# Side-chain changes in a minibinder against a flavin reductase-like protein

The target, a bacterial flavin reductase-like domain-containing protein: MPTPEAETKKQAQDSGAEDSQFDGRAFRHALGQFATGVAIITAMGPDEQPIGMTMSSFNSVSLDPPLILFSVERKSYSLQAMQDAEGYAVNILSRAQEQLSNKFARALSDKFADVEHEPGFAQAPLLRDALAHFECAPYANYDGGDHVIFVGRVVRFSARTDLDPLVFFRGKYADLTTETRPAPQWPLPIHY

The starting design, a 64-residue helical minibinder: MSERLRELIQEFLNGLEGEYLEKLYNRYRKAVESGNTKKAAIAFKRIIAAIKDQAKQIEKRLQQ

The two are predicted to dock like this:
């Protein structure tokens, strides 16, 4: 029987070429034009087994109440544990954490081996040296087609300003320029 | 002052932290009632961890 990874890879290749009015590869490419940070979502599972998964689907939702969202594939082996978790953390990754991102993007059985972390809200692992942490209680889940949308209410958070973010763009990691830009004269009208 | 400490304790008990602690207690109680000693031990351990975490957060807030 093929592994979940082999099955997923095979299906993506086949689907992109053969089955839809959407060209799946073209759609993924268009989605990839939106540069993002990279996050690892972590939680404590029912048998003291921590879970974690890399994603780029993190986004803000609301300032009051403080809400964030991310989405998880329905095919993920971690989906049920995420749906059952009583809390979870969003670990925003720094530039230096590319290897950590790769580790949690794979279907591995012991992702937390040799990974430094501390317990957060609801025992969700807080990954050491992350750029930011958002510790959440579950707020709502929604159907997202082949994903489930998780909306989390932020119980507490932290961020640091001394690290560069890990950036994801066009299916690859990228670097921010270090060029200094003039401060805006007014608060920018970009909505959160 | 002692008034600020009382206010912080009340804030934690009445907010999301207190709601989480109540959920843990209910899980513990149900596990005990069903004779599931493994689940009861895990829930108790999480209750203690949550209390320690909340105490640390209150201490940090008092120093701000």
């Amino acid at each position: 029987m093929p592994t979940p990874e082999a099955e997923t890879k095979k299906q993506a290749q086949d689907s992109g070429a053969e089955d839809s009015q959407f060209d799946g590869r073209a759609f993924r490419h268009a989605l990839g034009q939106f540069a993002t940070g990279v996050a690892i979502i972590t939680a404590m599972g029912p048998d003291e087994q921590p879970i974690g998964m890399t994603m780029s689907s993190f986004n803000s939702v609301s300032l009051d109440p403080p809400l964030i969202l991310f989405s998880v594939e329905r095919k993920s082996y971690s989906l049920q544990a995420m749906q059952d978790a009583e809390g979870y953390a969003v670990n925003i990754l720094s530039r230096a954490q590319e290897q950590l991102s790769n580790k949690f993007a794979r279907a591995l059985s012991d992702k937390f081996a040799d990974v430094e972390h501390e317990p957060g809200f609801a025992q969700a692992p807080l990954l050491r040296d992350a750029l930011a942490h958002f510790e959440c209680a579950p707020y709502a889940n929604y159907d997202g087609g082949d994903h489930v949308i998780f909306v989390g209410r932020v119980v507490r958070f932290s961020a640091r300003t001394d690290l560069d973010p890990l950036v994801f763009f066009r299916g690859k990691y990228a670097d921010l320029t270090t060029e200094t830009r003039p401060a805006p004269q007014w608060p920018l009208p970009i909505h959160y | 002052m002692s008034e600020r400490l009382r206010e912080l304790i009340q804030e934690f008990l009445n907010g999301l932290e207190g709601e989480y602690l109540e959920k843990l207690y209910n899980r513990y109680r149900k596990a005990v009632e069903s004779g599931n000693t493994k689940k009861a031990a895990i829930a108790f351990k999480r209750i203690i961890a949550a209390i320690k975490d909340q105490a640390k957060q209150i201490e940090k807030r008092l120093q701000q």

The site consisted mostly of strands and loops, faced by binder helices 2 and 3. The target offered nonpolar surface at F121, A122 and V155, positive charge at R153 and R156, and negative charge at D47, E48, D84 and E86. Nothing was measured: all structures and effects on binding were computed predictions. Below, target residues are labelled as such, and all others belong to the binder.

## Around target V155 and R156

Trial 1 combined L16→P and E17→Y in helix 2. L16 had rested on target R153 and V155, while E17 had touched target F121 and V155 and formed a salt bridge with target R156. The pair was predicted to be helpful and was kept. P16 retained the leucine's partners, and Y17 lay against target F121 and hydrogen-bonded to target R156. An aromatic ring may have suited this partly nonpolar patch, although neither change was tested alone.

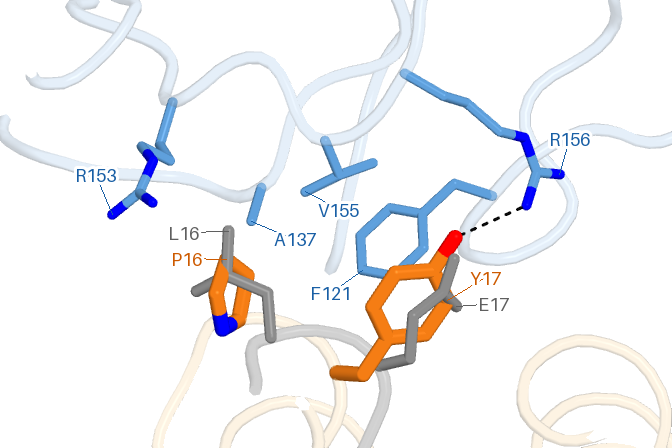
L16→P and E17→Y, with old side chains in gray, new ones in orange, and target F121, A137, R153, V155 and R156 in blue. Only one of the repeated predictions is pictured each time, with dashes for its possible hydrogen bonds; the description keeps to bonds found in a majority of the models.

In trial 2, Q57→E replaced a helix 3 glutamine that leaned on target R156. The change was predicted to be helpful and was carried forward. E57 added a salt bridge to the existing contact, R61 gained a hydrogen bond to the backbone of target V155, and Y17 lost its bond to target R156. Charge pairing plausibly contributed in this version of the binder.

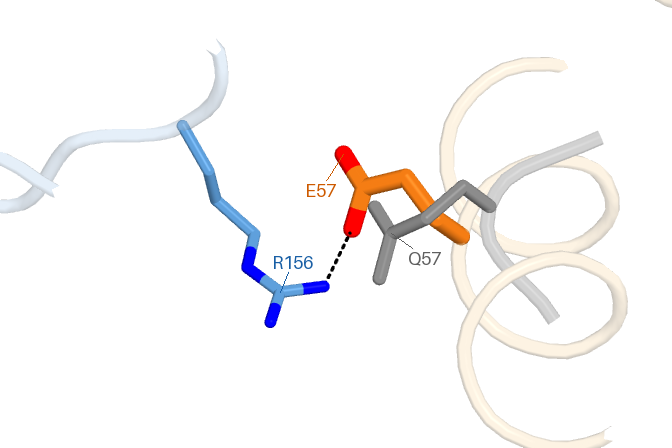
Q57→E beside target R156.

Trial 3 made D53→S and E57→W, replacing two acids that each formed a salt bridge with target R156. Against the best design so far, this was predicted to be very harmful. S53 hydrogen-bonded to the arginine and W57 lay against it, but both bridges disappeared, as did the contacts of Y17 and R61 with target V155. Removing both negative charges at once was a likely cause, and the acids were retained.

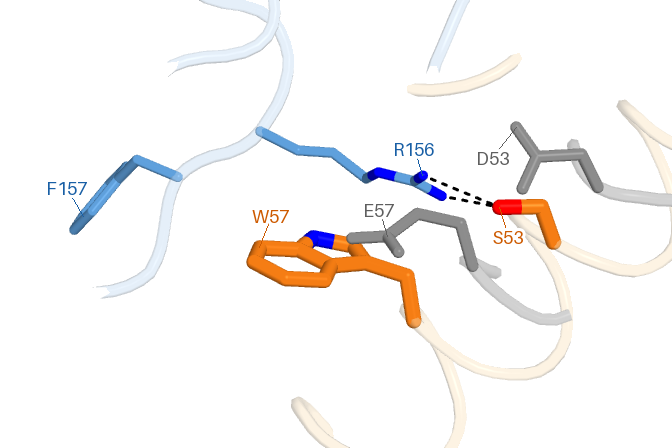
D53→S and E57→W near target R156 and F157.

## Target E86 and its surroundings

Trial 4 introduced K23→Y and R27→E. K23 had touched target E86, and R27 had formed a salt bridge with it. The combination was predicted to be highly harmful and was discarded. Y23 still reached target E86, but E27 found no stable partner and the binder shifted on the target. Placing an acid where a base had faced the glutamate probably mattered, though the tyrosine's share was unknown.

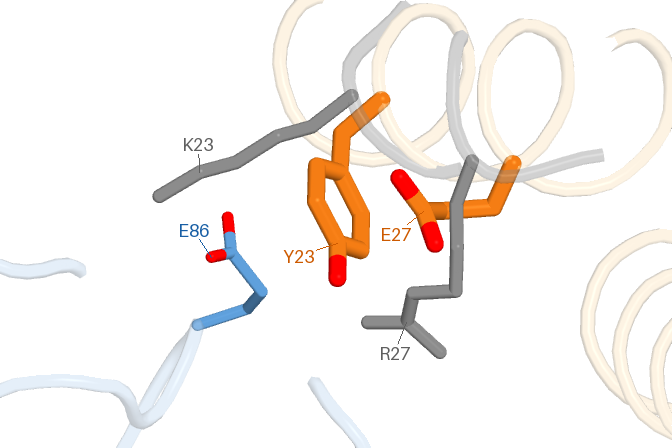
K23→Y and R27→E beside target E86.

In trial 5, Y20→L replaced a ring lying against target E86, F121 and A122. Predicted to be helpful, the leucine became part of the best design so far. It kept the same partners, while L24 met target E86, R27 hydrogen-bonded to the backbone of target D84, and Y17 regained its bond to target R156. R46 lost its salt bridge to target E48 and its contact with target Q123, and R61 lost its backbone bond. A smaller, nonpolar side chain may have let helix 2 settle more closely.

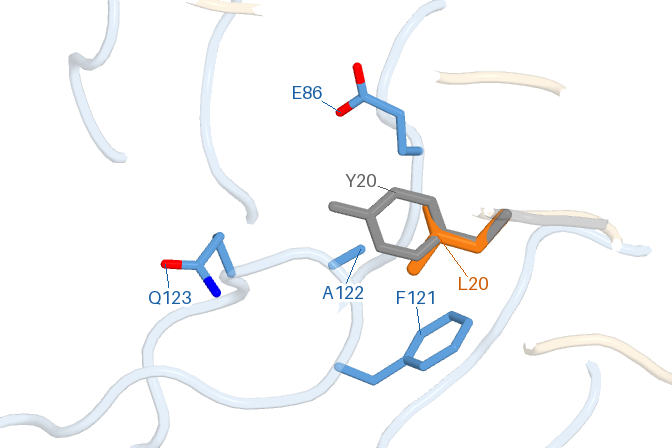
Y20→L among target E86, F121, A122 and Q123.

Trial 6 joined L24→M, I42→S and R46→E. L24 had contacted target E86, and I42 target D47 and E48. R46 had touched target M44, bonded to the backbone of target G45 and paired with target E86. The set was predicted to be severely harmful and was dropped. M24 only grazed target E86, S42 hydrogen-bonded to target E48, and R27 lost its backbone bond. E46 sat close to target E48, suggesting repulsion between like charges as one cause.

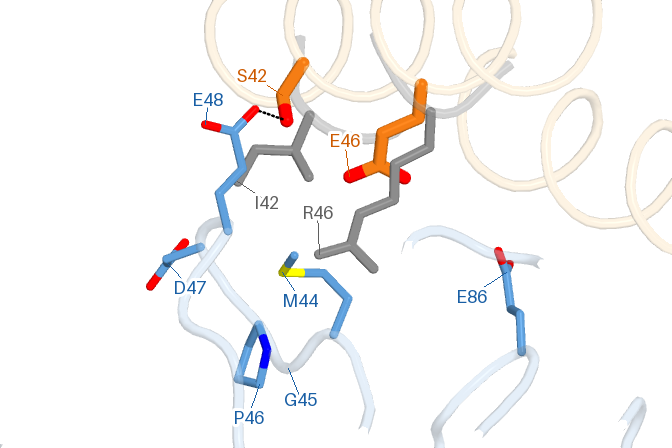
R46→E and I42→S with target M44, G45, D47, E48 and E86.

Trial 7 preserved charge with R46→K and E57→D, at positions that had engaged target M44, G45 and E86, and target R156, respectively. The predicted effect was very harmful, so neither was kept. K46 still formed a salt bridge with target E86, and D57 with target R156, but the contacts with target M44 and G45 were gone. Charge alone appeared insufficient: arginine's branched hydrogen-bonding group, glutamate's longer reach, or both may have mattered.

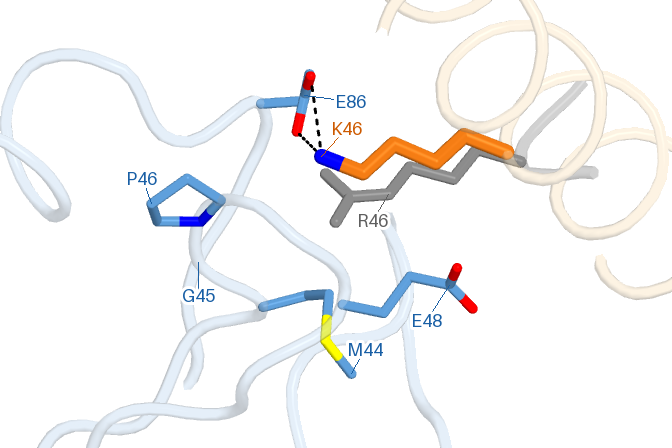
R46→K with target M44, G45, P46, E48 and E86.

In trial 8, K30→A shortened a helix 2 residue that had no lasting contact with the target. The change was predicted to be harmless but offered no gain, and K30 stayed. A30 likewise had no partner, which probably explained the indifference, although R46 lost touch with target M44.

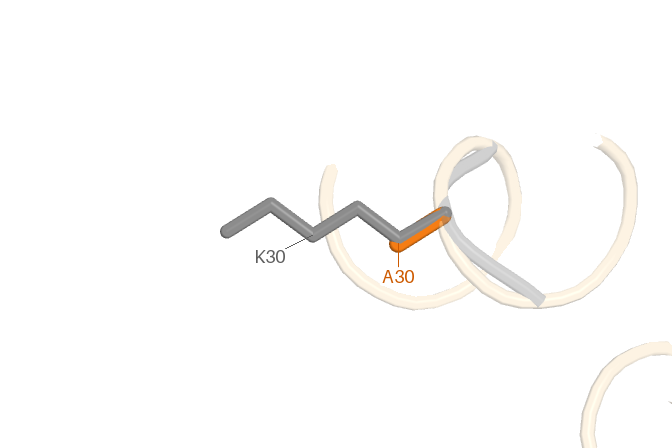
K30→A, with no target residue near enough to be drawn.

## Around target F121 and away from the site

Trial 9 paired L20→H with R27→K. L20 had lain against target E86, F121 and A122, while R27 had held target E86 and the backbone of target D84. Together they were predicted to be harmful and were set aside. H20 touched only target F121 and A122, and K27 kept the salt bridge without the backbone bond. Either the more polar ring or lysine's more limited hydrogen bonding could have been responsible.

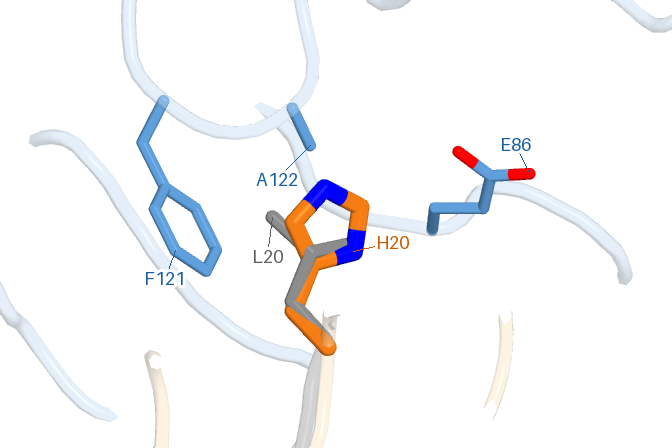
L20→H beside target E86, F121 and A122.

Trial 10 comprised Y17→F, A49→F and R61→K. Y17 had contacted target F121, V155 and R156, A49 had faced target Q123, and R61 had just brushed target V155. This trio was predicted to be harmful and was not adopted. F17 kept the nonpolar contacts but lacked the hydroxyl for bonding to target R156. F49 reached target P119 as well as Q123, and K61 made no stable contact. The missing hydroxyl and the added bulk at position 49 were both plausible costs.

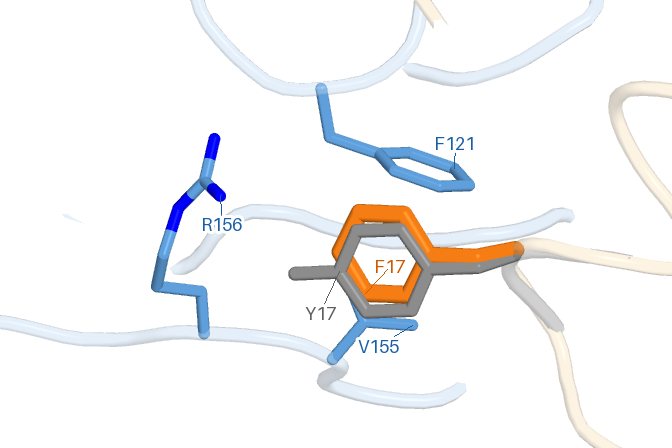
Y17→F beside target F121, V155 and R156.

Trial 11 made one change in each helix, F12→H, E22→R and Q54→M, all at positions without a steady target partner. The set was predicted to be helpful, and all three entered the best design so far. None of the new residues engaged the target, although E57 now rested against target R156 in addition to pairing with its charge. The contacts did not clearly explain the gain.

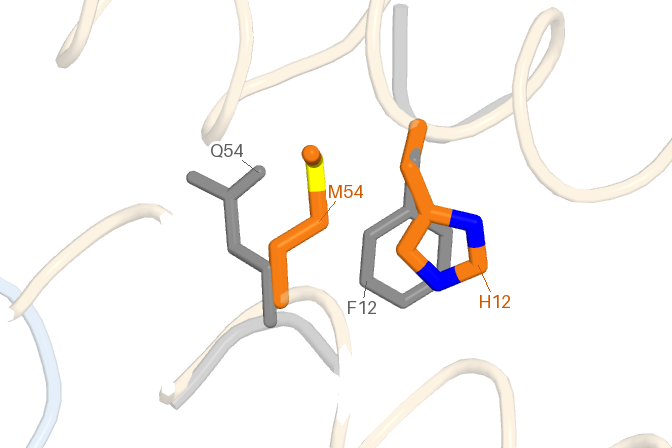
F12→H and Q54→M, with no target residue close enough to show.

## The charged patches and target Q123

Trial 12 brought together K23→R, I42→F and E57→D. K23 had touched target E86, I42 had lain on target D47 and E48, and E57 had paired with target R156. The result was predicted to be harmful, and the changes were dropped. R23 added hydrogen bonds to the backbone of target D84 and A85, and F42 met target M44 and E48, but D57 scarcely reached target R156. K45 lost its salt bridge to target E48, and R46 switched its backbone bond from target G45 to target A122. The losses along helix 3 may have outweighed the new bonds.

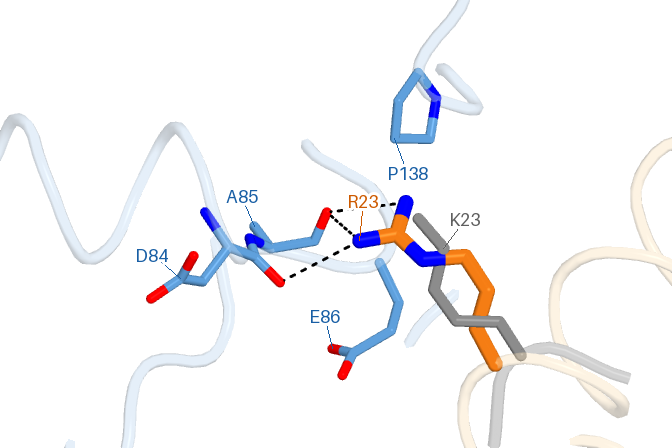
K23→R near target D84, A85, E86 and P138.

In trial 13, D53→Y replaced an acid that formed a salt bridge with target R156. Tyrosine was predicted to be harmful here, so D53 remained. Y53 lay on target G120 and F121 and hydrogen-bonded to target E135. However, target R156 lost both the bridge and its bond from Y17, and now had the positive K60 nearby. The new contacts apparently did not replace a well-placed negative charge.

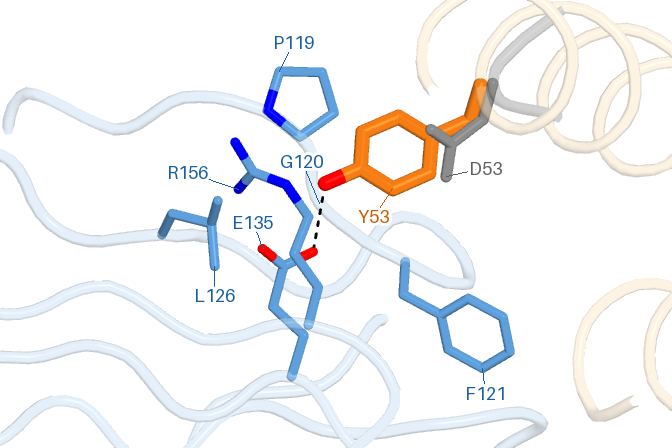
D53→Y among target G120, F121, E135 and R156.

Trial 14 made E57→Q, returning the starting residue to a position that touched and charge-paired with target R156. The reversal was predicted to be harmless, with no advantage, and E57 was retained. Q57 kept the contact without the salt bridge. Set beside trial 2, this suggested that the value of the charge depended on the rest of the binder.

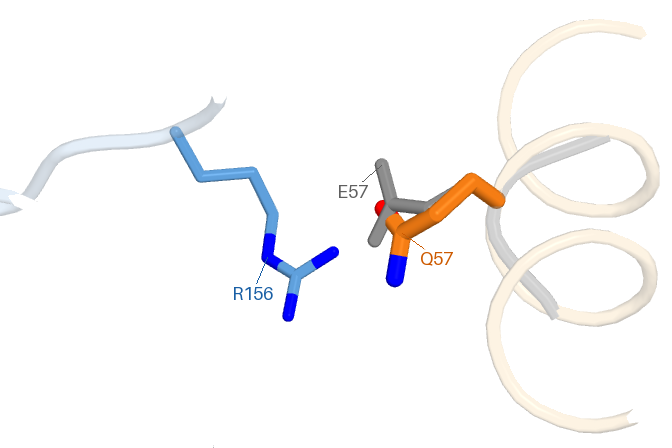
E57→Q beside target R156.

In trial 15, A49→V enlarged a residue lying against target Q123. The change was predicted to be harmful and was discarded. V49 met the same partner, while K23 lost contact with target E86. Limited room would fit both this result and trial 10, and valine's weaker preference for helices may also have contributed.

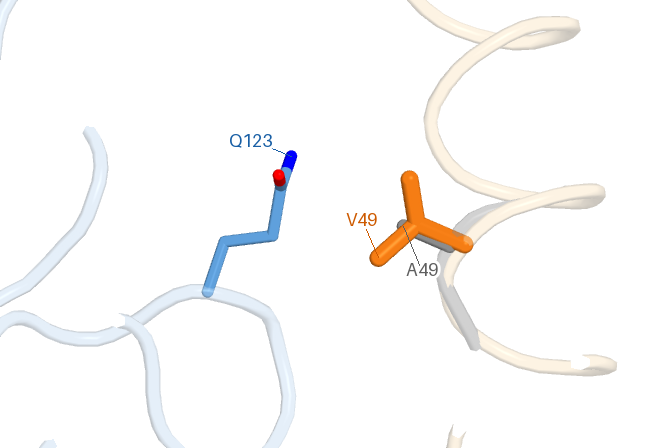
A49→V beside target Q123.

Trial 16 tested K23→R alone, where lysine had touched target E86. It was predicted to be harmless but no improvement, so K23 stayed. R23 kept that contact and bonded to the backbone of target D84 and A85, while E19 gained a salt bridge with target R153. Why these additions brought no benefit was unclear, but the result pointed to I42→F, E57→D or the combination as the cost in trial 12.

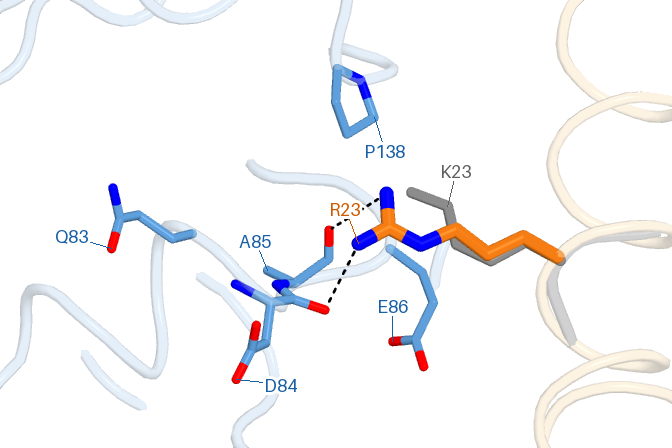
K23→R near target Q83, D84, A85, E86 and P138.

## The whole interface

The best design overall came from trial 11: MSERLRELIQEHLNGPYGELLRKLYNRYRKAVESGNTKKAAIAFKRIIAAIKDMAKEIEKRLQQ

It carried F12→H, L16→P, E17→Y, Y20→L, E22→R, Q54→M and Q57→E. Together these were predicted to be very helpful relative to the start, and the interface was modelled with confidence.

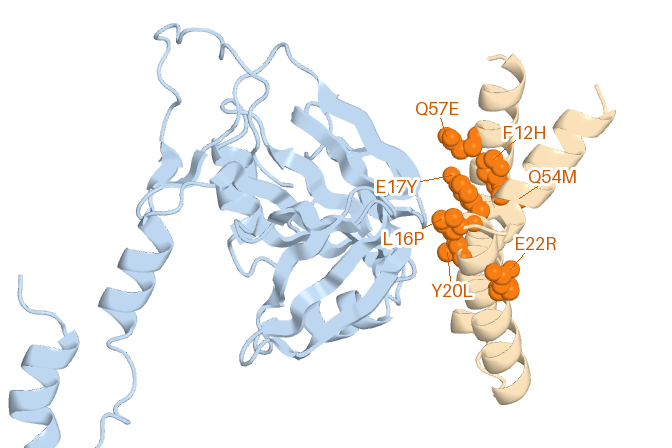
The final complex, with the target in pale blue, the binder in pale orange and side chains that differ from the start as orange spheres.

The predictions favored a binder that covered target F121, A122 and V155 with P16, an aromatic Y17 and a compact, nonpolar L20, and that kept a small A49 against target Q123. Toward the target's acidic patch they favored arginines at 27 and 46, each able to pair with target E86 while bonding to target backbone, supported by I42 and lysines at 23, 38 and 45. Target R156 was best served by an acid at 53, with glutamate or, in the final setting, glutamine at 57.

The predictions disfavored tyrosine at 53 and added bulk at 49. On the less direct evidence of combined changes, they also argued against acids or lysines at 27 and 46, aspartate at 57, and removing both acids that faced target R156.